# A minibinder against a Streptomyces NUDIX hydrolase

The surface covered by this binder, on a NUDIX hydrolase from Streptomyces, combined exposed strand edges with hydrophobic patches and scattered charges. The 64-residue minibinder laid a strand along one edge, set its helices against the neighbouring surface and draped its tail beyond them.

Target sequence: MSDVVRRSARAILLDGEELVLIKRTKPGREPYWVTVGGGVEADDDTIEAALHREVFEELGGTVDRAELVYLITDQLNGGIGVQYIFAPRLVAMDLTARTGTEFSKPERGAPTRSSGSRSLAMPSVN

Starting binder: MRIFTSPDGDTEVVFVSTGNSERFRRALEKLRKEFREEGNDPDDFEEFWEEMFPDMPPPFIYDD

The two are predicted to dock like this:
């Protein structure tokens, strides 16, 4: 049995009738799509904690009812990668509160503070 | 489709219609039940995704 060398937490999120995804564009590559989520880090207490952190970092969002719905396993260089797929309920989202480097200075960002801070009431995915 | 872009344009939050969110939720619950009862079967996930979004590859790749 090969060792697990990477763990990721990914969220299947709905905002009303829409699936929430991340589109990445890098120079020299075609754009690609991923779910909200990312790698589990040493400071994360649990896989679920990593899920909550990634949702906040990427959407300024909060979720509850984080239920594991699937696992994806992949062969990577040096071992196995495991993606933990959750389908939590999106409770709130504030794209102006994302914690990436480009979003860490809210007073210099967009002044529209009310539209991103309203909670979106959506049916649970679960 | 709604799009929210980072200042450098490398990363966008995108909203894609499910067409029918109730059908999507039922398919997701079926996947979760199959996972819980039968374990991890890659064919079940691929069938779920192909049924829901036949024109989109599964967005579950490793990226940096």
């Amino acid at each position: 049995m090969s060792d697990v060398v990477r763990r990721s937490a990914r969220a299947i999120l709905l905002d009303g009738e829409e699936l929430v995804l991340i589109k990445r564009t890098k120079p020299g590559r075609e754009p690609y799509w991923v779910t909200v989520g990312g790698g589990v880090e040493a400071d994360d207490d649990t896989i679920e904690a990593a899920l909550h952190r990634e949702v906040f970092e990427e959407l300024g969002g909060t979720v509850d009812r984080a239920e594991l719905v699937y696992l994806i396993t992949d062969q990577l260089n040096g071992g196995i990668g495991v993606q933990y797929i959750f389908a939590p309920r999106l409770v709130a989202m504030d794209l102006t509160a994302r914690t990436g480097t480009e979003f860490s200075k809210p007073e210099r960002g967009a002044p529209t503070r009310s539209s991103g801070s309203r909670s979106l009431a959506m049916p649970s995915v679960n | 489709m709604r799009i929210f872009t980072s200042p450098d344009g490398d990363t966008e939050v995108v909203f894609v219609s499910t067409g029918n969110s109730e059908r999507f939720r039922r398919a997701l619950e079926k996947l979760r039940k199959e996972f819980r009862e039968e374990g991890n079967d890659p064919d079940d996930f691929e069938e779920f995704w192909e049924e829901m979004f036949p024109d989109m590859p599964p967005p579950f790749i490793y990226d940096d």

All structures were computed, and each change in binding was a prediction rather than a measurement. Every step added mutations to the baseline, the best design up to then. Mutated residues always belong to the binder, and the residues they touch to the target.

## The paired strand and the central loop

We began with Phe15→His, Phe53→Lys and Ile61→Lys. Phe15 had packed against Glu18, Val20 and Met93, Phe53 against Leu19, and Ile61 against Tyr32 and Val34. The design ranked worse. The pose shifted, His15 hydrogen-bonded to Asp15, and neither lysine found much to hold, suggesting that polar groups replaced this hydrophobic packing poorly.

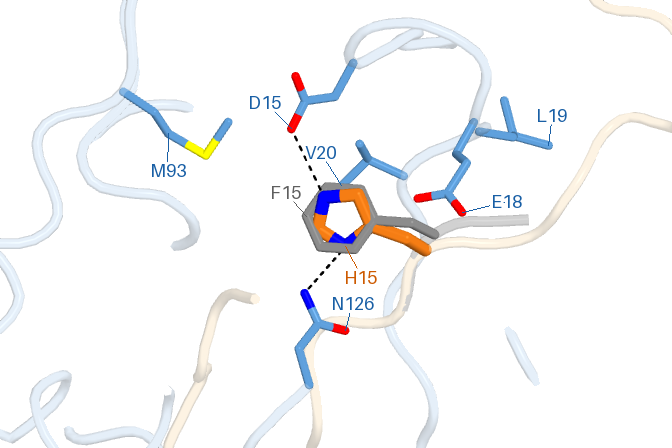
Phe15→His near the target's Asp15, Glu18, Val20 and Met93, with the old side chain gray, the new one orange and target residues blue. Here and below, any dashes link polar atoms that lie close in one sampled model; some don't hold up in repeat predictions, and the text doesn't count them.

Next came Asp10→Gln, Phe35→Leu and Asn40→Ile. Asp10 had paired its backbone with Thr25, Phe35 had covered Leu68 through Leu71, and Asn40 had touched Tyr70 and Leu71. The ranking hardly moved, and the baseline stayed. Gln10 added packing on Thr25, perhaps offsetting the loss of Leu71 at both other positions.

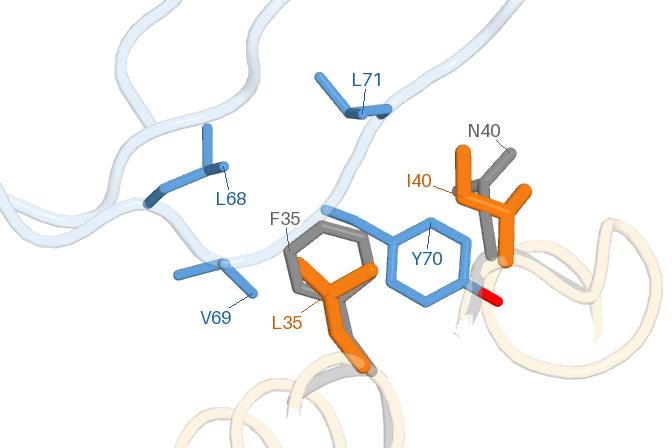
Phe35→Leu and Asn40→Ile beside the target's Leu68, Val69, Tyr70 and Leu71.

Ser6→Met, Phe35→Asn and Asn40→Ser changed the same loop, plus a strand residue that had touched Phe103. Predicted binding was about the same, so none was kept. Met6 reached Leu95 and Arg98, while Asn35 and Ser40 hydrogen-bonded to the backbone around Leu71, possibly compensating for the missing ring.

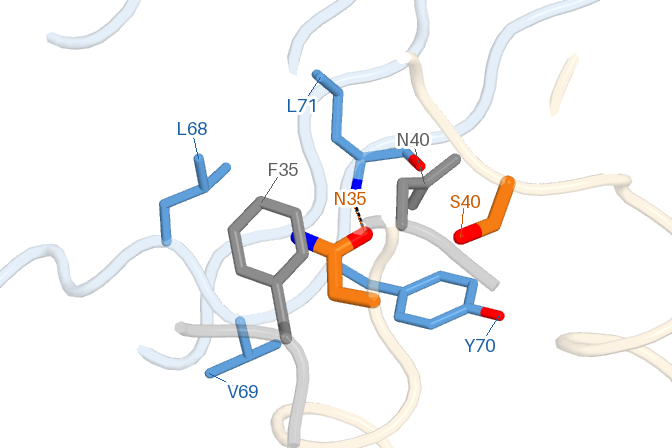
Phe35→Asn and Asn40→Ser along the target's Leu68 through Leu71.

The following step combined Val13→Phe, Val16→Glu and Phe35→Ile. Val13 had rested on Leu59 and Leu95, Val16 had paired with Leu19's backbone, and Phe35 had spanned its patch. The modelled interface deteriorated. Phe13 gained Ile22 and Glu16 stayed paired, but Ile35 held only Tyr70, and the binder's bonds to Arg24 and Thr25 disappeared. Those losses probably outweighed the gain.

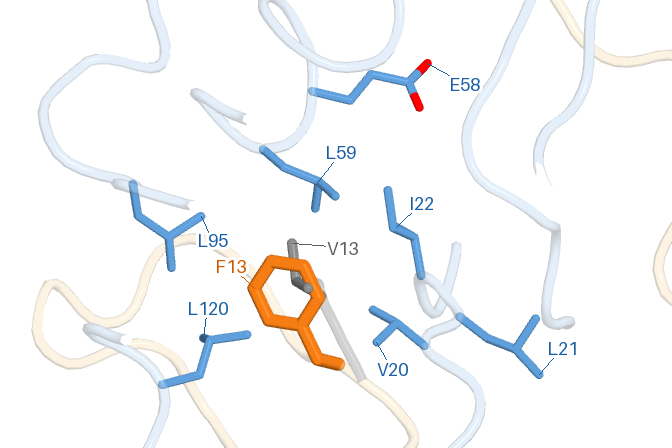
Val13→Phe among the target's Ile22, Leu59 and Leu95.

Val16→Ala and Phe35→Thr revisited two of those sites, alongside Leu28→Phe, where the helix had met Ile12 and Ala87. The predicted effect was negative. Ala16 remained paired and Phe28 added Val69, but Thr35 touched only Tyr70, again suggesting that the loop had given up useful coverage.

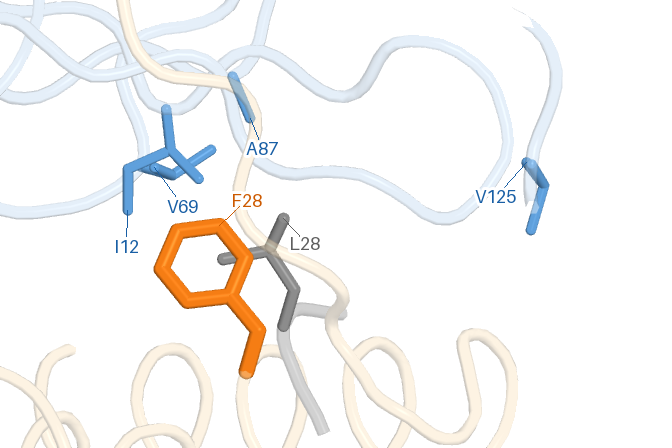
Leu28→Phe facing the target's Ile12, Val69 and Ala87.

## The tail and its neighbours

Val13→Arg came with Phe60→Gln and Tyr62→Leu. Val13 had sat on its leucine pair, Phe60 on Ile12, Thr35, Ile72 and Ile85, and Tyr62 among Arg6, Asp74, Leu76, Gly81 and Gln83. This design ranked far worse and could not be placed reliably. A charge among leucines or the loss of the tyrosine might explain it, though neither was tested alone.

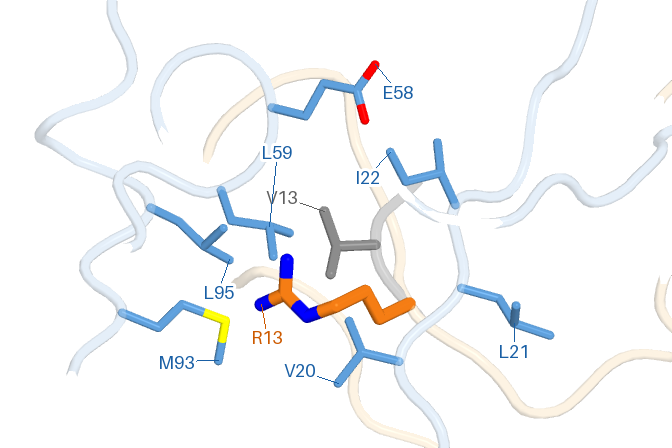
Val13→Arg near the target's Val20, Leu59 and Leu95.

Then came Glu12→Ile, Arg32→Tyr and Pro59→Tyr. Glu12 had paired with Lys23, Arg32 had formed a salt bridge with Glu67, and Pro59 had touched Leu21, Val34 and Thr35. The variant was predicted to bind worse. Ile12 kept the pairing, but Tyr32 touched only Val69 and Tyr59 only Trp33. Losing the charge pair and the proline's fit plausibly both mattered.

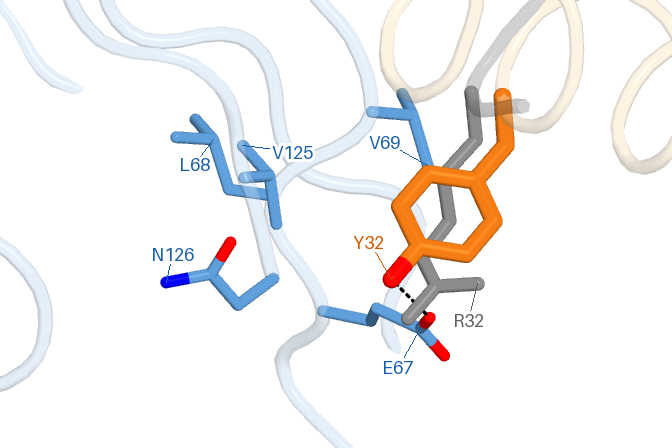
Arg32→Tyr beside the target's Glu67 and Val69.

Glu12→Gln, Val13→Ile and Ile61→Leu altered the residues lying against Lys23, the leucine pair, and the target's Tyr32 and Val34, respectively. The ranking was essentially level, and the baseline stood. Gln12 stayed paired, Ile13 exchanged Leu95 for Phe103, and Leu61 moved to Thr35, Ile72 and Gln83, apparently a fair trade.

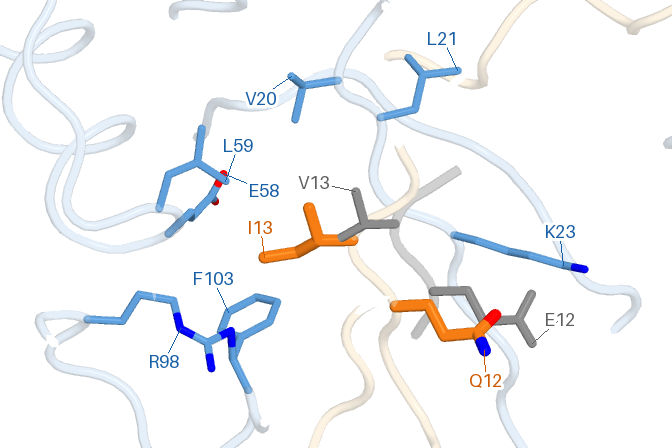
Val13→Ile and Glu12→Gln near the target's Lys23, Leu59 and Phe103.

## The turn, the helices and the central loop

Pro7→Arg, Phe24→Glu and Asp43→Glu followed. Pro7 had packed on Glu102 and Phe103, Phe24 on Ile12 and Leu14, and Asp43 had lacked a steady partner. The modelled interface improved, and all three mutations entered the baseline. Arg7 and Glu43 made no lasting contact, and Glu24 retained only Leu14. The pose shifted, bringing the binder's Met1 and Val16 onto Trp33, so any benefit may have been indirect.

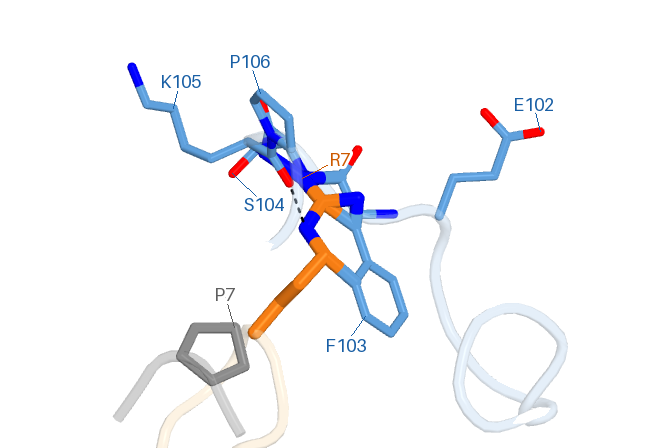
Pro7→Arg near the target's Glu102 and Phe103, with the old binder laid onto the new pose.

On this baseline we saw Phe35→Met, Asn40→Tyr and Glu46→Asp. Phe35 had covered Leu68 through Tyr70, Asn40 had hydrogen-bonded to Leu71's backbone, and Glu46 had no regular partner. The predicted effect was strongly negative. In a shifted pose, Met35 held only Val69 and Tyr40 only Tyr70. The loop seemed to have lost packing without a compensating backbone bond.

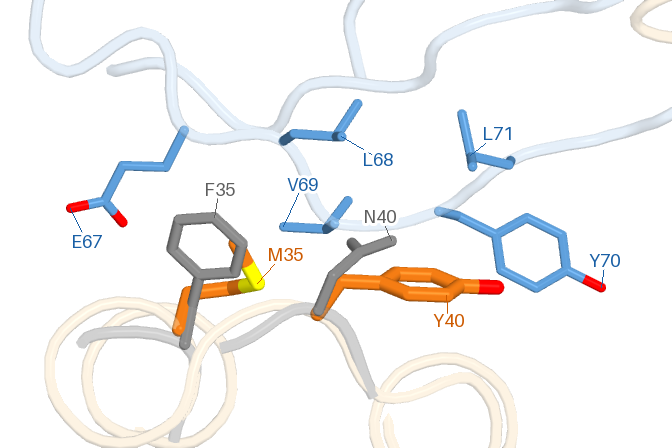
Phe35→Met and Asn40→Tyr along the target's Leu68 through Leu71, with the old binder laid onto the new pose.

## Around the target's Trp33 and Glu67

Another step made Val16→Tyr, Pro57→Leu and Asp64→Asn. Val16 had touched Leu19 and Trp33, Pro57 had grazed Arg118, and Asp64 had hydrogen-bonded to Tyr32. Predicted binding fell sharply, and no trustworthy pose emerged. Tyrosine may have crowded the paired strand, but there were no contacts to check.

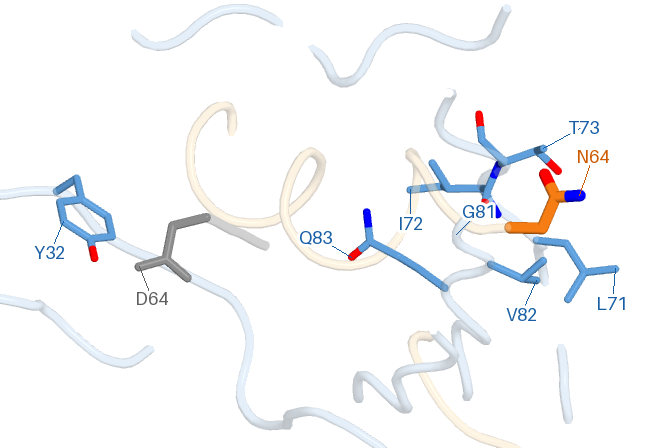
Asp64→Asn near the target's Tyr32, with the variant laid onto the earlier pose.

Arg32→Val, Phe35→Leu and Pro59→Met replaced the partners of Glu67, the Tyr70 patch and Trp33. The design ranked far worse, with its placement uncertain. Valine could not form a salt bridge, and leucine had been tolerated earlier, so suspicion leaned toward positions 32 and 59.

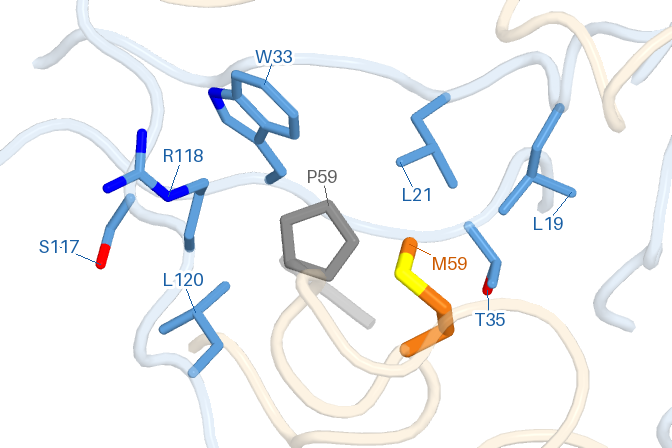
Pro59→Met near the target's Leu21, Trp33 and Thr35, with the variant laid onto the earlier pose.

Arg2→Asn, Thr11→Trp and Arg32→Val changed residues that had bridged to Glu18, packed on Ile22 and bridged to Glu67. This variant was predicted to bind much worse and had no dependable pose. Removing positive charges opposite the target's glutamates was a plausible cause, as was tryptophan's bulk.

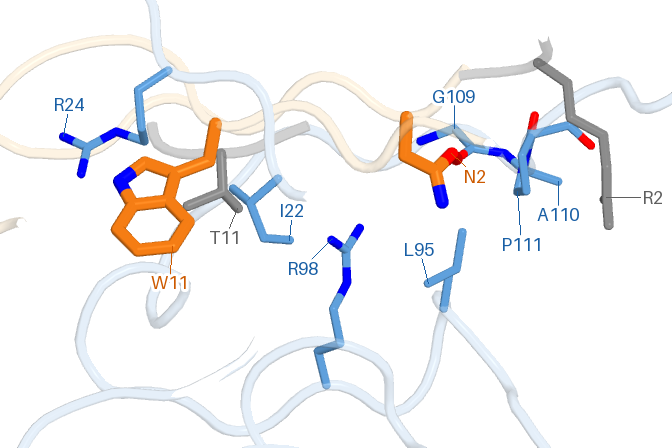
Thr11→Trp and Arg2→Asn, with the target's Ile22, Arg24 and Leu95.

## The turn, the tail and the strand edge

Ser6→Gly, Arg7→Lys and Met56→Val involved little direct contact, since only Ser6 had brushed the target, at Arg98. The modelled interface deteriorated badly. The pose shifted, and Val56 met Leu19 and Trp33 while the binder's Phe60 left Leu21 and Trp33. These contacts did not clearly explain so large a drop.

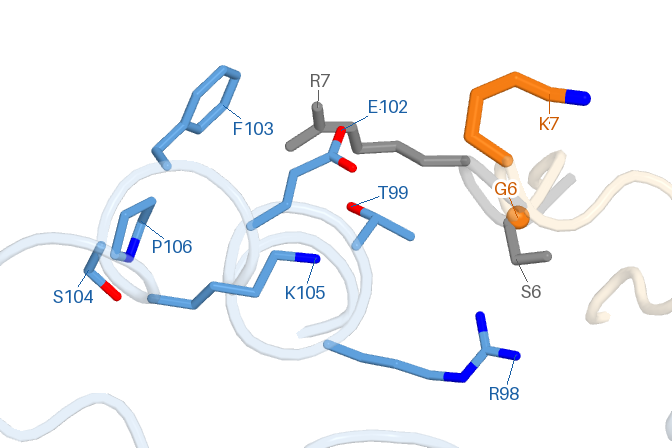
Arg7→Lys and Ser6→Gly near the target's Arg98, Glu102 and Phe103.

Arg7→Lys returned with Phe4→Tyr and Ile61→Leu. Arg7 had lacked a partner, Phe4 had rested on Leu95, and Ile61 had paired with the backbone of Trp33 and Thr35. The design ranked worse. Tyr4 kept Leu95, but in a shifted pose Leu61 turned to Arg10, Ile72 and Gln83. That move had been tolerated in similar form before, leaving the cause unclear.

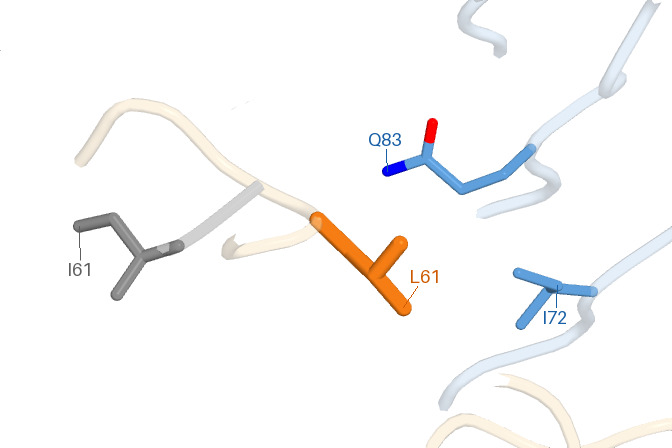
Ile61→Leu beside the target's Ile72 and Gln83, with the old binder laid onto the new pose.

Phe35→Leu, Arg36→Leu and Pro59→Val altered contacts with the Tyr70 patch, Glu67 and Trp33, respectively. The predicted effect was negative. As the pose moved, Val59 added Leu21, but Leu35 held only Tyr70 and Leu36 lost the arginine's salt bridge, probably weakening the loop's hold.

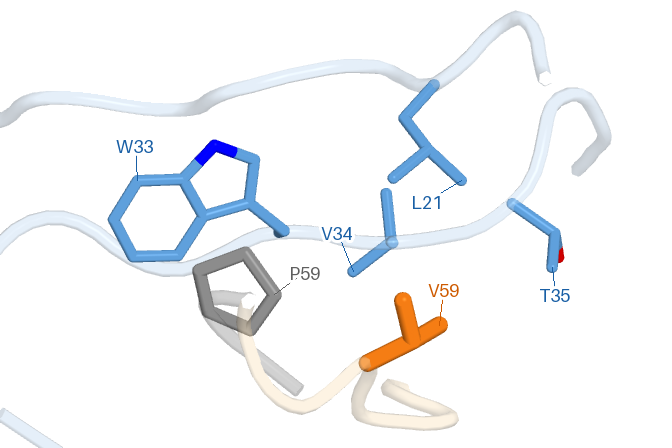
Pro59→Val near the target's Leu21 and Trp33, with the old binder laid onto the new pose.

Then came Gly9→Pro, Glu50→Arg and Phe60→Ala. Only Phe60 had made steady contact, with Leu19, Leu21, Trp33 and Thr35. The variant was predicted to bind far better and became the baseline. Pro9 and Arg50 stayed clear of the target, while Ala60 paired with Trp33's backbone in a shifted pose. Alanine may have let the tail settle, or proline stiffened the turn. Glutamine at position 60 had accompanied a large loss, so removing the ring was no guarantee.

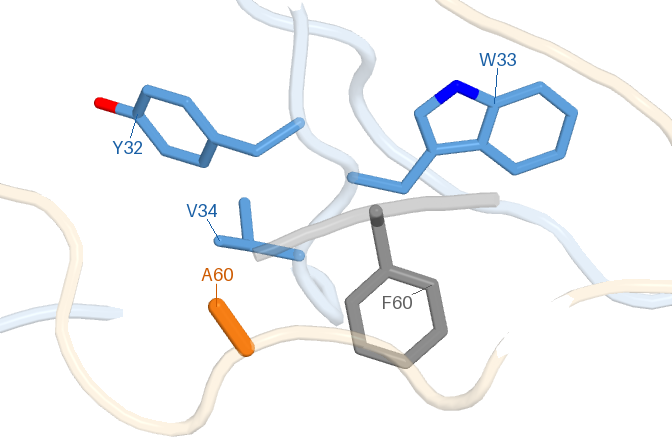
Phe60→Ala beside the target's Tyr32, Trp33 and Val34, with the old binder laid onto the new pose.

Thr11→Ser, Glu12→Gln and Phe35→Asn changed residues that had hydrogen-bonded to Arg24, paired with Lys23 and covered Leu68 through Leu71. The design ranked far worse. Ser11 and Gln12 kept their contacts, but Asn35 only skimmed Leu68 and Val69. Unlike its earlier appearance beside the binder's Ser40, it found no backbone bond, which may explain the difference.

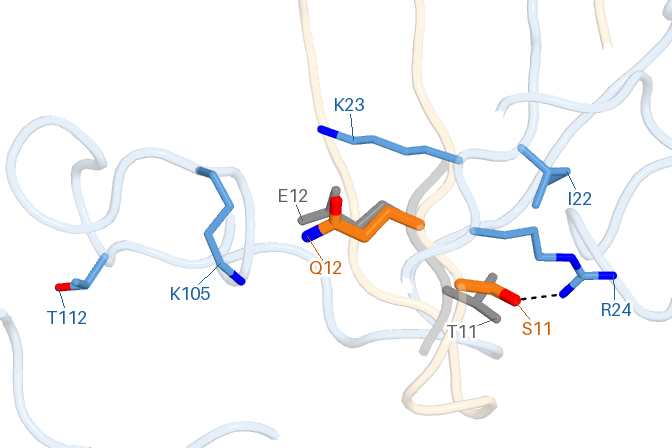
Thr11→Ser and Glu12→Gln along the target's Ile22, Lys23 and Arg24.

## The whole interface

The best design carried Pro7→Arg, Gly9→Pro, Phe24→Glu, Asp43→Glu, Glu50→Arg and Phe60→Ala. It ranked far better than the start, with a confidently predicted interface.

Final binder: MRIFTSRDPDTEVVFVSTGNSERERRALEKLRKEFREEGNDPEDFEEFWREMFPDMPPPAIYDD

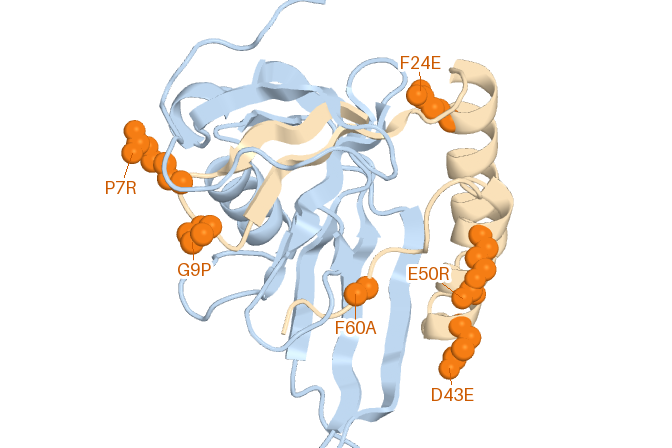
The final complex, with the target pale blue, the binder pale orange and side chains differing from the start as orange spheres.

The predictions favored a strand whose backbone, at binder positions 10, 12, 14 and 16, paired with the target's Thr25, Lys23, Leu21 and Leu19. They favored hydrophobic side chains at binder positions 4, 13 and 15, over the target's Val20, Leu59, Met93 and Leu95, and arginines at 2 and 32, opposite its Glu18 and Glu67. Binder position 35 was best left as phenylalanine across the target's Leu68 through Leu71, with a small polar residue at 40 bonding to the backbone. In the tail, the favored arrangement was Pro59, a small Ala60, hydrophobic Ile61 and Tyr62, then acidic residues facing the target's Arg24 and Arg6.

Designs fared worse in the predictions when they put charge on hydrophobic patches at positions 13 or 53, gave up the salt bridges to Glu67, or replaced the binder's Val16 or Pro59. Because mutations always came in groups, these preferences remained inferences about individual positions.